# Antibody variants against ribosomal protein bS6

The target was small ribosomal subunit protein bS6 from Chloroflexota.

Target sequence: MKNYELVFIVHPDLDENAFKDLVEKVKGWIVEAGGQVTKIDLWGKRRLAYLIRKQREGQYVLMHASMPSSACGVLERNLRFQEPVLRFLLTQQ

Starting Fv, numbered sequentially along each chain: VH: EVKLVESGGGLGQPGGSLRLSCATSGFTFSDYDMNWARQPPGKALEWLGFILKKSKGYTTEYSASVKGRFTISRDNSQGILYLQMNTLRAEDSATYYCAREIKSGMDYWGQGTSVTVSS VL: DVLMTQTPLSLPVSLGDQASISCRFSQSSLYNNLGLGLEWYLQKSGQSPKLLIYKASNRASGVPDRFSGSGSGTDFTLKISRVEAEDLGVYYCFQDYVAPETFGGGTKLEIK

Predicted complex (target, then binder):
């Protein structure tokens, strides 16, 4: 079990309910992998340094999670398939 | 029926200017992102830039090869896309295409207009 | 800027052959969802480009099912199950995931 920080950026036009559902889905993947989410921080819409999928801004989510290192690949793969996710970065703390 | 027709090509002088037009019909122009691309004779396609639709604030971006020299604009009332080409160079000689974009693809292209820049 | 390398540069085939064209990103660790902006275009001699595939694997309207796209991460493939004469031309991959957008260098599909 190691500590990770996940930052992911969501399309700014995703409606509030779909956004909440996506956040819960990401939490679920961490739990299914044997981890736990220790903090969620919703930073709101923020300007991007460059356009991603022609978006000037995105909705930022920060998660702190404790999970086995073997879960990182599965989590990243699952995030890659979420169309509303513009970019993510998973780092070990 | 969706149609895009480029015009305004021809012979340019190094350091000079040309303005290309892309007349559109068969769709609500203001609802679409628009692109310019070019192809020098016998060479690969090169993306030049886009101008996004009204709901995205008409944001523009350019390839490094033309940034600062070329300007993309649009007239939504007439359905015309423009490419203002300043400080022309010999390497700007190419066929220029406009293209309409849907979600994640340029689904309709014009037939192209030829630009030749010679000393 | 995202650089893309297409291979092969030229692909000689006989009609009816299967063809496979590769598009590889040379630098991509920063952009984990590249397939969402990956497209394939065909340009026949003397014509404008035509969209074949978007989001790496979705066929555009009117594109025959003998065309298929696949891949993930940094490596993407366009396959033609049985090449027909109308498929000859130059194939380009294109990314519009992150600005500035970029085309690959092209792959010429031609008769042996």

All structures and binding outcomes here are computed predictions, and none comes from an assay.

## CDR-H2 and its light-chain partners

The first variant, VH Phe50Ser with VL Lys55Arg, was predicted to bind more weakly than the starting design. In CDR-H2, Phe50 had rested against target Leu51 and Lys54, while Lys55 in CDR-L2 had formed a salt bridge with target Glu83. Serine offers little hydrophobic surface, but the new complex was too uncertain to assign blame. The starting design remained the current lead.

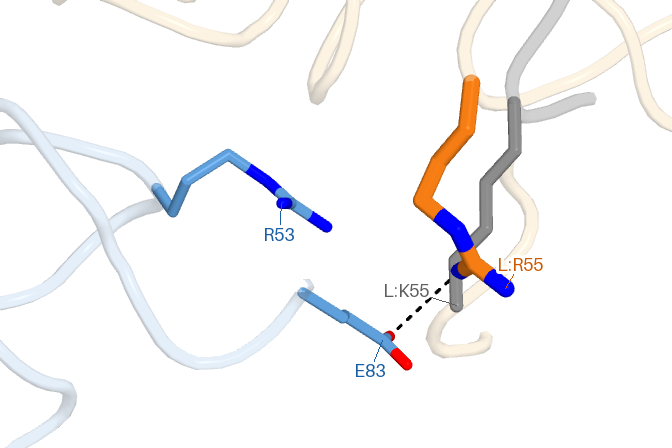
VL Lys55Arg near target Arg53 and Glu83, with the old side chain gray, the new one orange and target residues blue. Dashes in these pictures mark polar contacts in a single prediction; the text goes by what most predictions agree on, which may be fewer bonds.

VH Leu52Pro was predicted to impair binding. This CDR-H2 leucine had lain against target Lys54. Proline may have removed that cover or distorted the loop, although no reliable binding geometry emerged.

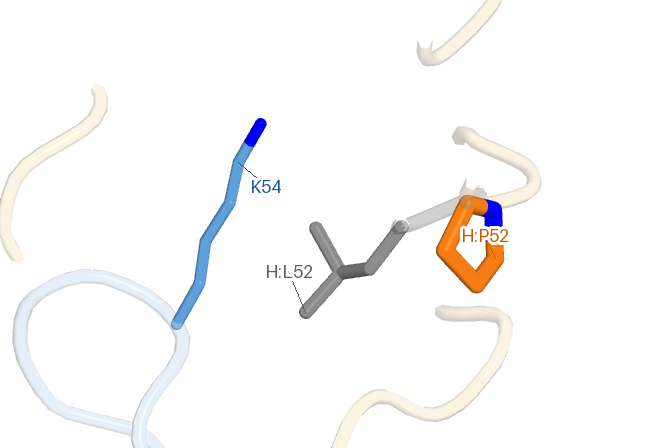
VH Leu52Pro beside target Lys54.

Combining VL Asn32Arg and VL Tyr97Thr also gave weaker predicted binding. Asn32 in CDR-L1 had hydrogen-bonded to target Arg80 and Phe88. Tyr97 in CDR-L3 had touched target Ile52 and Arg53 and hydrogen-bonded to the backbones of Arg53 and Leu86. Threonine lacks that reach, and arginine could repel Arg80, but the complex could not be placed reliably.

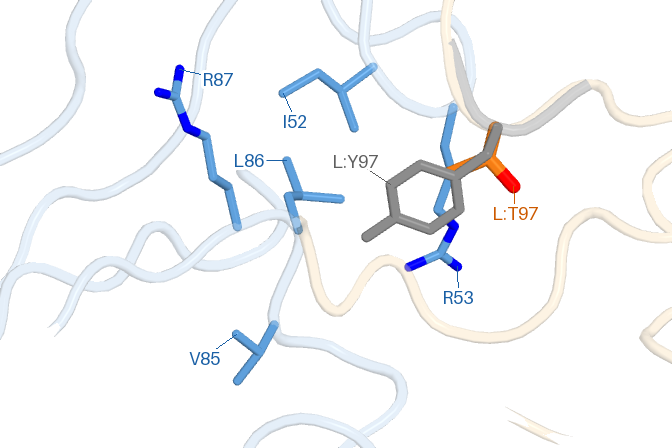
VL Tyr97Thr among target Ile52, Arg53 and Val85 to Arg87.

VH Phe50Leu with VL Leu30Asn was predicted to bind more tightly, and became the current lead. Leu50 kept contact with target Lys54 but left Leu51. In CDR-L1, position 30 traded a hydrogen bond to target Arg87 for backbone pairing with Phe88, and VL Asn32 gained bonds to the target backbone at Gln82 and Val85. Better seating of this loop may have outweighed a lost salt bridge between VH Asp33 and target Lys54, though neither replacement was tested alone.

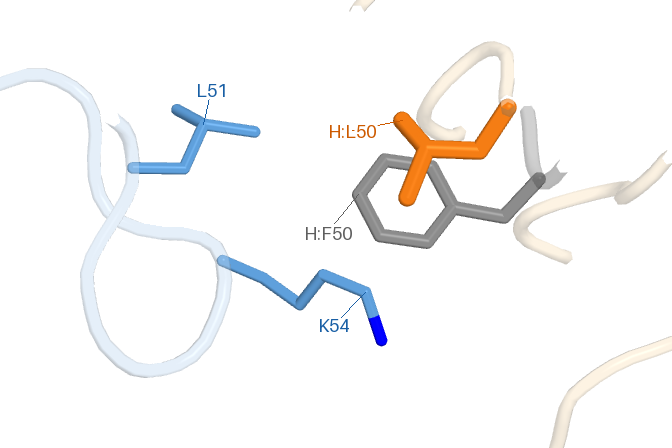
VH Phe50Leu near target Leu51 and Lys54.

## CDR-L1 beside the target's strand

Predicted binding became much weaker with VH Leu52Asp and VL Asn32Gln. Aspartate removed the hydrophobic surface next to target Lys54, and the longer glutamine may not have fitted where Asn32 nestled against target Arg80, Val85 and Leu86. Both explanations were tentative, since the model found no dependable arrangement.

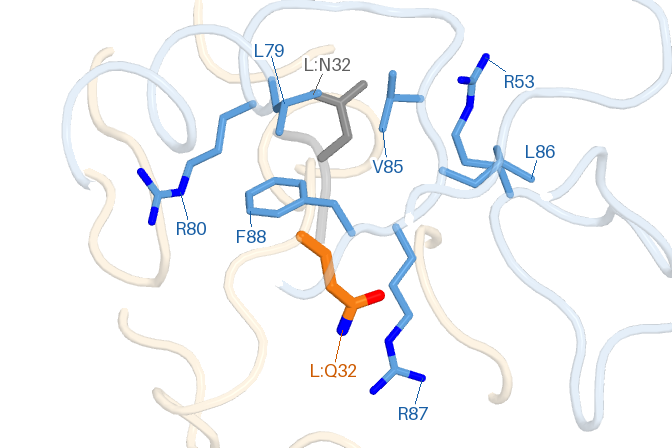
VL Asn32Gln near target Arg80 and Val85 to Phe88.

On its own, VL Asn32Gly was predicted to improve binding greatly. Glycine kept the backbone hydrogen bond with target Leu86 but gave up asparagine's other interactions, and VL Tyr31 lost contact with target Tyr50 and Ile52. These losses did not explain the gain; perhaps glycine relieved crowding or allowed a more comfortable backbone conformation. This variant became the current lead.

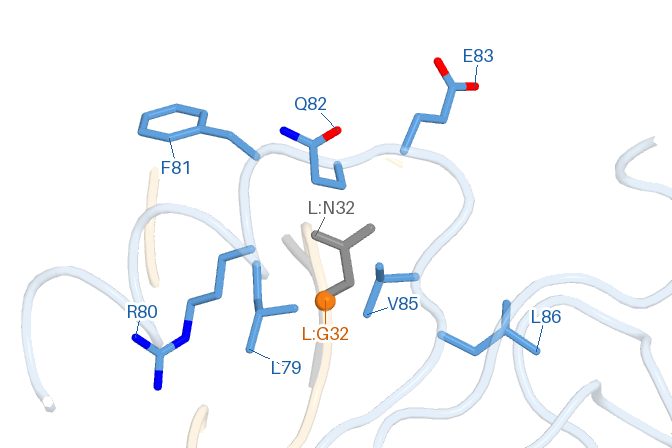
VL Asn32Gly beside target Leu79 to Glu83, Val85 and Leu86.

## CDR-L3 and neighbouring loops

The variant carrying VL Asn30Leu and VL Tyr97Trp was predicted to bind much more weakly. Position 30 lost its backbone pairing with target Phe88. Trp97 still held target Arg53, but left Ile52 and lacked the hydrogen bonds that Tyr97 had made to the backbone of target Val85 and Leu86. Either loss could have mattered.

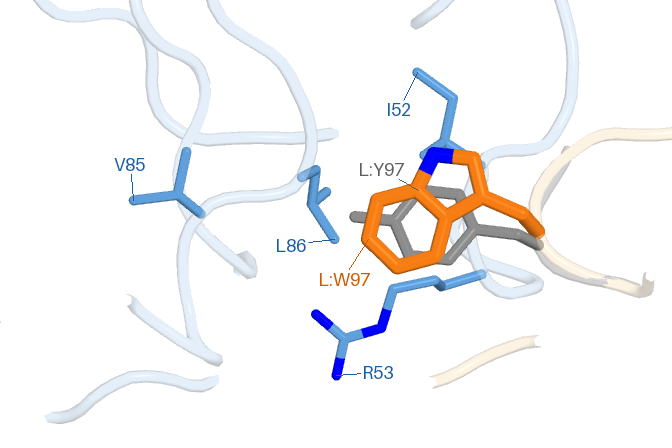
VL Tyr97Trp among target Ile52, Arg53, Val85 and Leu86.

Together, VL Asp96His and VL Tyr97Asp were predicted to impair binding severely. Histidine only grazed target Lys54, with which Asp96 had formed a salt bridge. Asp97 retained just the backbone bond with target Arg53, suggesting that a negative charge near that arginine was a poor substitute for the ring.

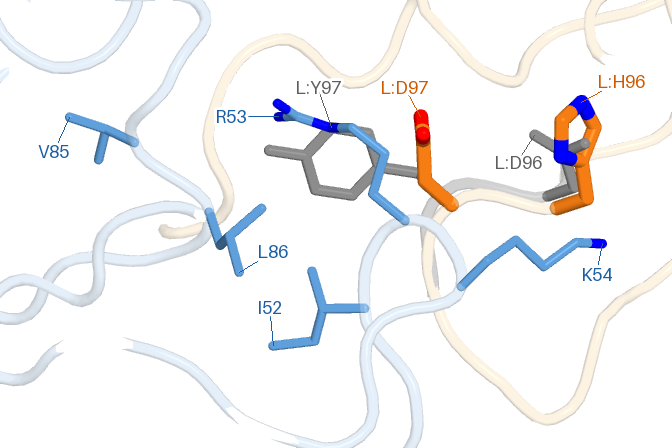
VL Tyr97Asp and VL Asp96His near target Ile52 to Lys54, Val85 and Leu86.

VL Tyr97Leu alone led to much weaker predicted binding. Leucine preserved the contacts with target Arg53 but not those with Ile52, Val85 or Leu86, and VL Gly32 also lost its bond to target Leu86. This isolated replacement suggested that hydrophobicity was insufficient: tyrosine's length and hydroxyl probably tied two stretches of the target to the antibody.

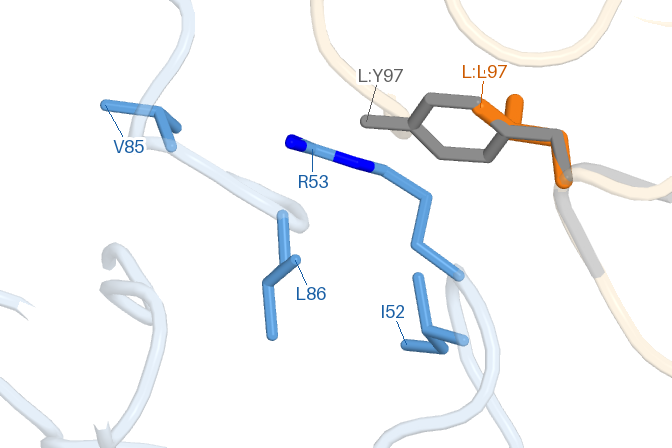
VL Tyr97Leu facing target Ile52, Arg53, Val85 and Leu86.

Pairing VL Leu36Val with VL Tyr97Trp was predicted to impair binding sharply. Valine in CDR-L1 touched target Glu83, as leucine had. Tryptophan lay against target Ile52, Arg53 and Leu86, yet did not reproduce tyrosine's hydrogen bonds to Val85 and Leu86, a plausible source of the decline.

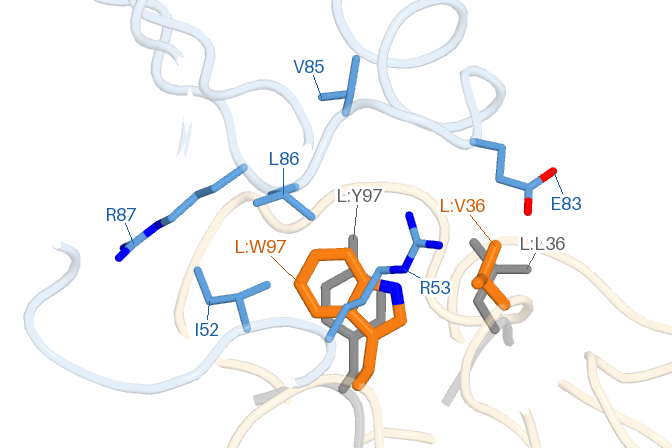
VL Tyr97Trp and VL Leu36Val near target Ile52, Arg53, Glu83 and Val85 to Arg87.

VH Asp33Trp with VL Tyr97Trp was likewise predicted to bind far more weakly. In CDR-H1, Trp33 leaned on target Lys54, which aspartate had hardly reached, and VH Lys56 gained a hydrogen bond to target Gln55. Trp97 again lacked tyrosine's bonds to target Val85 and Leu86, and the added contacts apparently did not compensate.

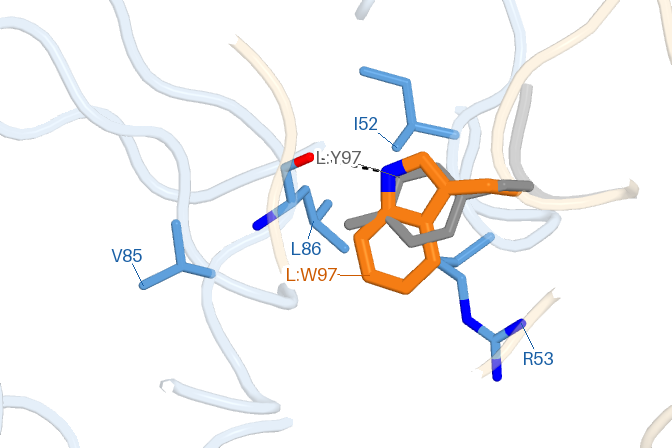
VL Tyr97Trp near target Ile52, Arg53, Val85 and Leu86.

## Around target Arg53 and Lys54

Predicted binding weakened greatly with VH Lys56Asp and VL Leu36Arg. In CDR-H2, position 56 lost its glancing contact with target Lys54 and Gln55. Arg36 formed a salt bridge with target Glu83 but brought positive charge close to target Arg53, while VL Asp96 lost its bridge to target Lys54. A new ion pair may not pay for itself beside a like charge.

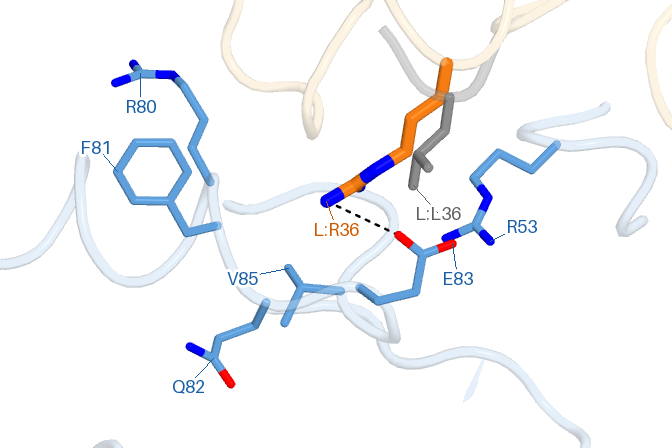
VL Leu36Arg near target Arg53, Arg80 and Glu83.

VH Leu50Phe with VL Val98Gly was predicted to bind more weakly. The restored phenylalanine regained target Leu51, but glycine removed the CDR-L3 contact with target Tyr50. VH Asp33 recovered its salt bridge to target Lys54, whereas VL Asp96 lost its own and VH Glu61 lost one to target Arg56. The effects of the two replacements could not be separated.

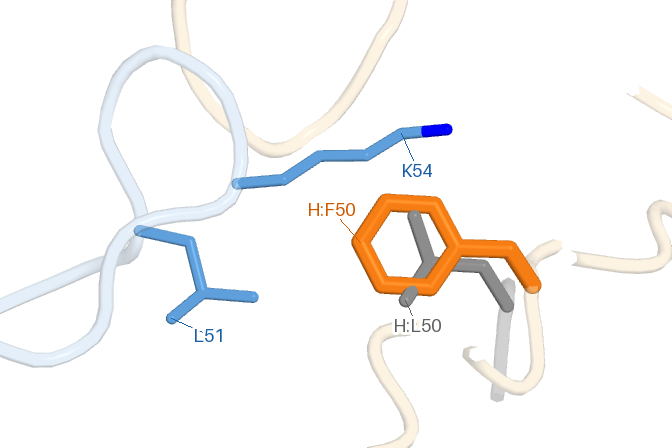
VH Leu50Phe beside target Leu51 and Lys54.

The single replacement VL Tyr97Arg was predicted to impair binding heavily. Arginine substituted a flexible, positive side chain for the ring that had rested on target Ile52 and Arg53. Repulsion from Arg53 was plausible, but the modelled complex was too uncertain to confirm it.

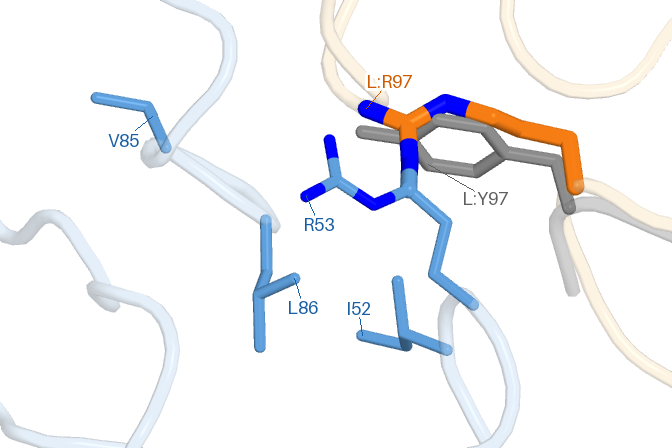
VL Tyr97Arg near target Ile52, Arg53, Val85 and Leu86.

VH Asp33Gly with VL Glu101Asp was predicted to improve binding, and both were carried into the current lead. Gly33 gave up a marginal contact with target Lys54, while the shorter acid in CDR-L3 kept its salt bridge to that lysine. VH Glu101 in CDR-H3 now also rested against target Lys54, and VH Lys56 gained a salt bridge with target Asp13 and a hydrogen bond to Gln55. Together, the smaller residues may have let these loops settle closer.

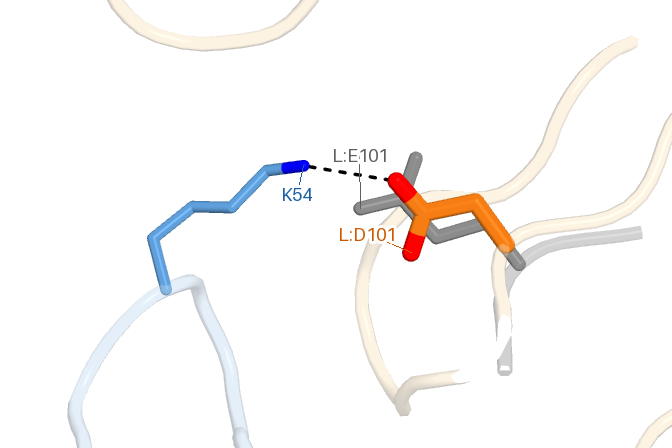
VL Glu101Asp beside target Lys54.

## CDR-H1 and CDR-L1

With VH Gly33Asp and VL Asn30Leu, the antibody was predicted to bind much more weakly. Leu30 kept the backbone bond with target Phe88, but its side chain lay against target Arg87 and Leu89 rather than Phe88. Asp33 merely brushed target Lys54, which lost its salt bridge with VL Asp101 and its close fit against VH Glu101. Disturbance of this charged cluster may have contributed.

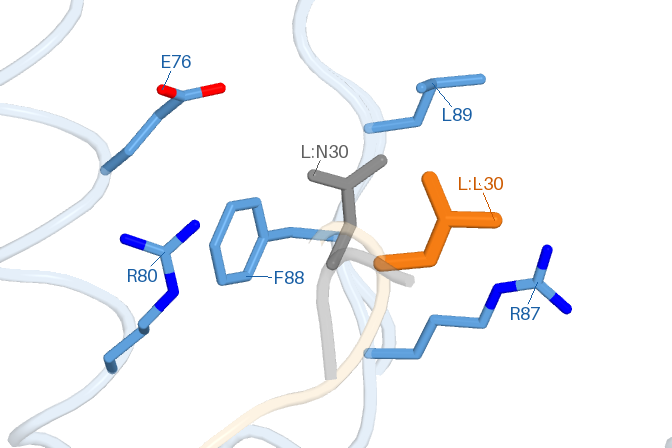
VL Asn30Leu near target Arg80 and Arg87 to Leu89.

VH Asn35Ile with VL Tyr31Leu gave weaker predicted binding. In CDR-H1, position 35 lost a faint contact with target Lys54. Leu31 still touched target Arg87, but no longer contacted or hydrogen-bonded to target Tyr50, so the missing ring and hydroxyl were a possible cause.

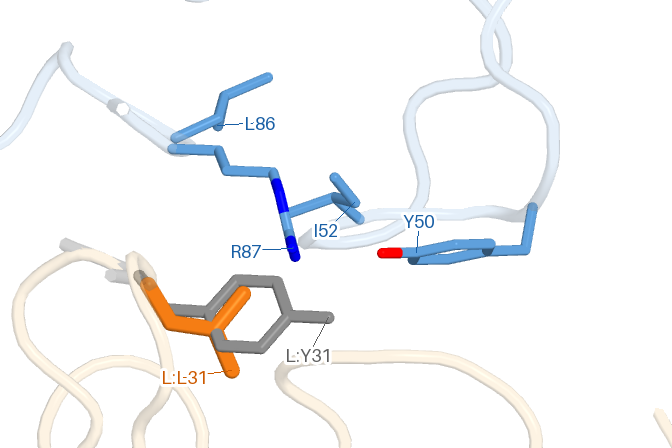
VL Tyr31Leu near target Tyr50, Ile52, Leu86 and Arg87.

## The whole interface

The best design carried VH Asp33Gly and Phe50Leu with VL Leu30Asn, Asn32Gly and Glu101Asp. It was predicted to bind much more tightly than the starting design, through a confidently modelled interface.

Final sequence: VH: EVKLVESGGGLGQPGGSLRLSCATSGFTFSDYGMNWARQPPGKALEWLGLILKKSKGYTTEYSASVKGRFTISRDNSQGILYLQMNTLRAEDSATYYCAREIKSGMDYWGQGTSVTVSS VL: DVLMTQTPLSLPVSLGDQASISCRFSQSSNYGNLGLGLEWYLQKSGQSPKLLIYKASNRASGVPDRFSGSGSGTDFTLKISRVEAEDLGVYYCFQDYVAPDTFGGGTKLEIK

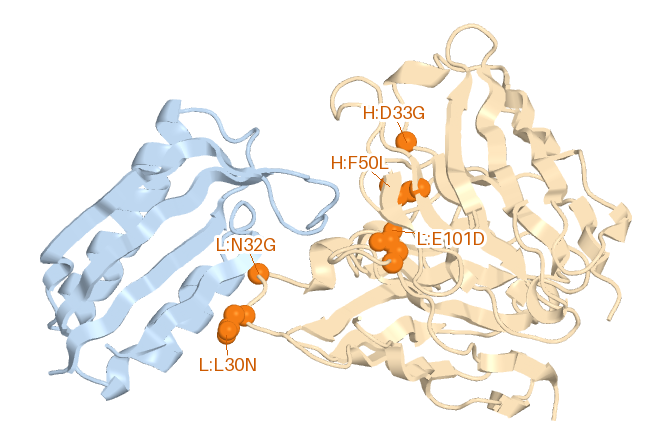
The final complex, with the target pale blue, the binder pale orange and side chains that differ from the start as orange spheres.

The predictions favored a binder that gripped both the target's Tyr50 to Gln55 loop and its Val85 to Phe88 stretch. Tyrosine at VL 97 linked the two, and every variant replacing it had weaker predicted binding. Backbone bonds from VL Asn30, Gly32 and Ala99 secured target Phe88, Leu86 and Leu51, respectively, with glycine strongly preferred to asparagine at VL 32.

Target Lys54 was best served by acids at VH 101, VL 96 and VL 101, hydrophobic cover from VH Leu50 and Leu52, and room at VH 33. VL Tyr31 and Val98 covered target Tyr50, while VH Lys56 paired with target Asp13; these preferences came from combined replacements and were less certain. The predictions argued against positive charge near target Arg53, larger side chains at VL 32, proline at VH 52, and trading the hydrogen bonds of VL Tyr97 for bulk alone.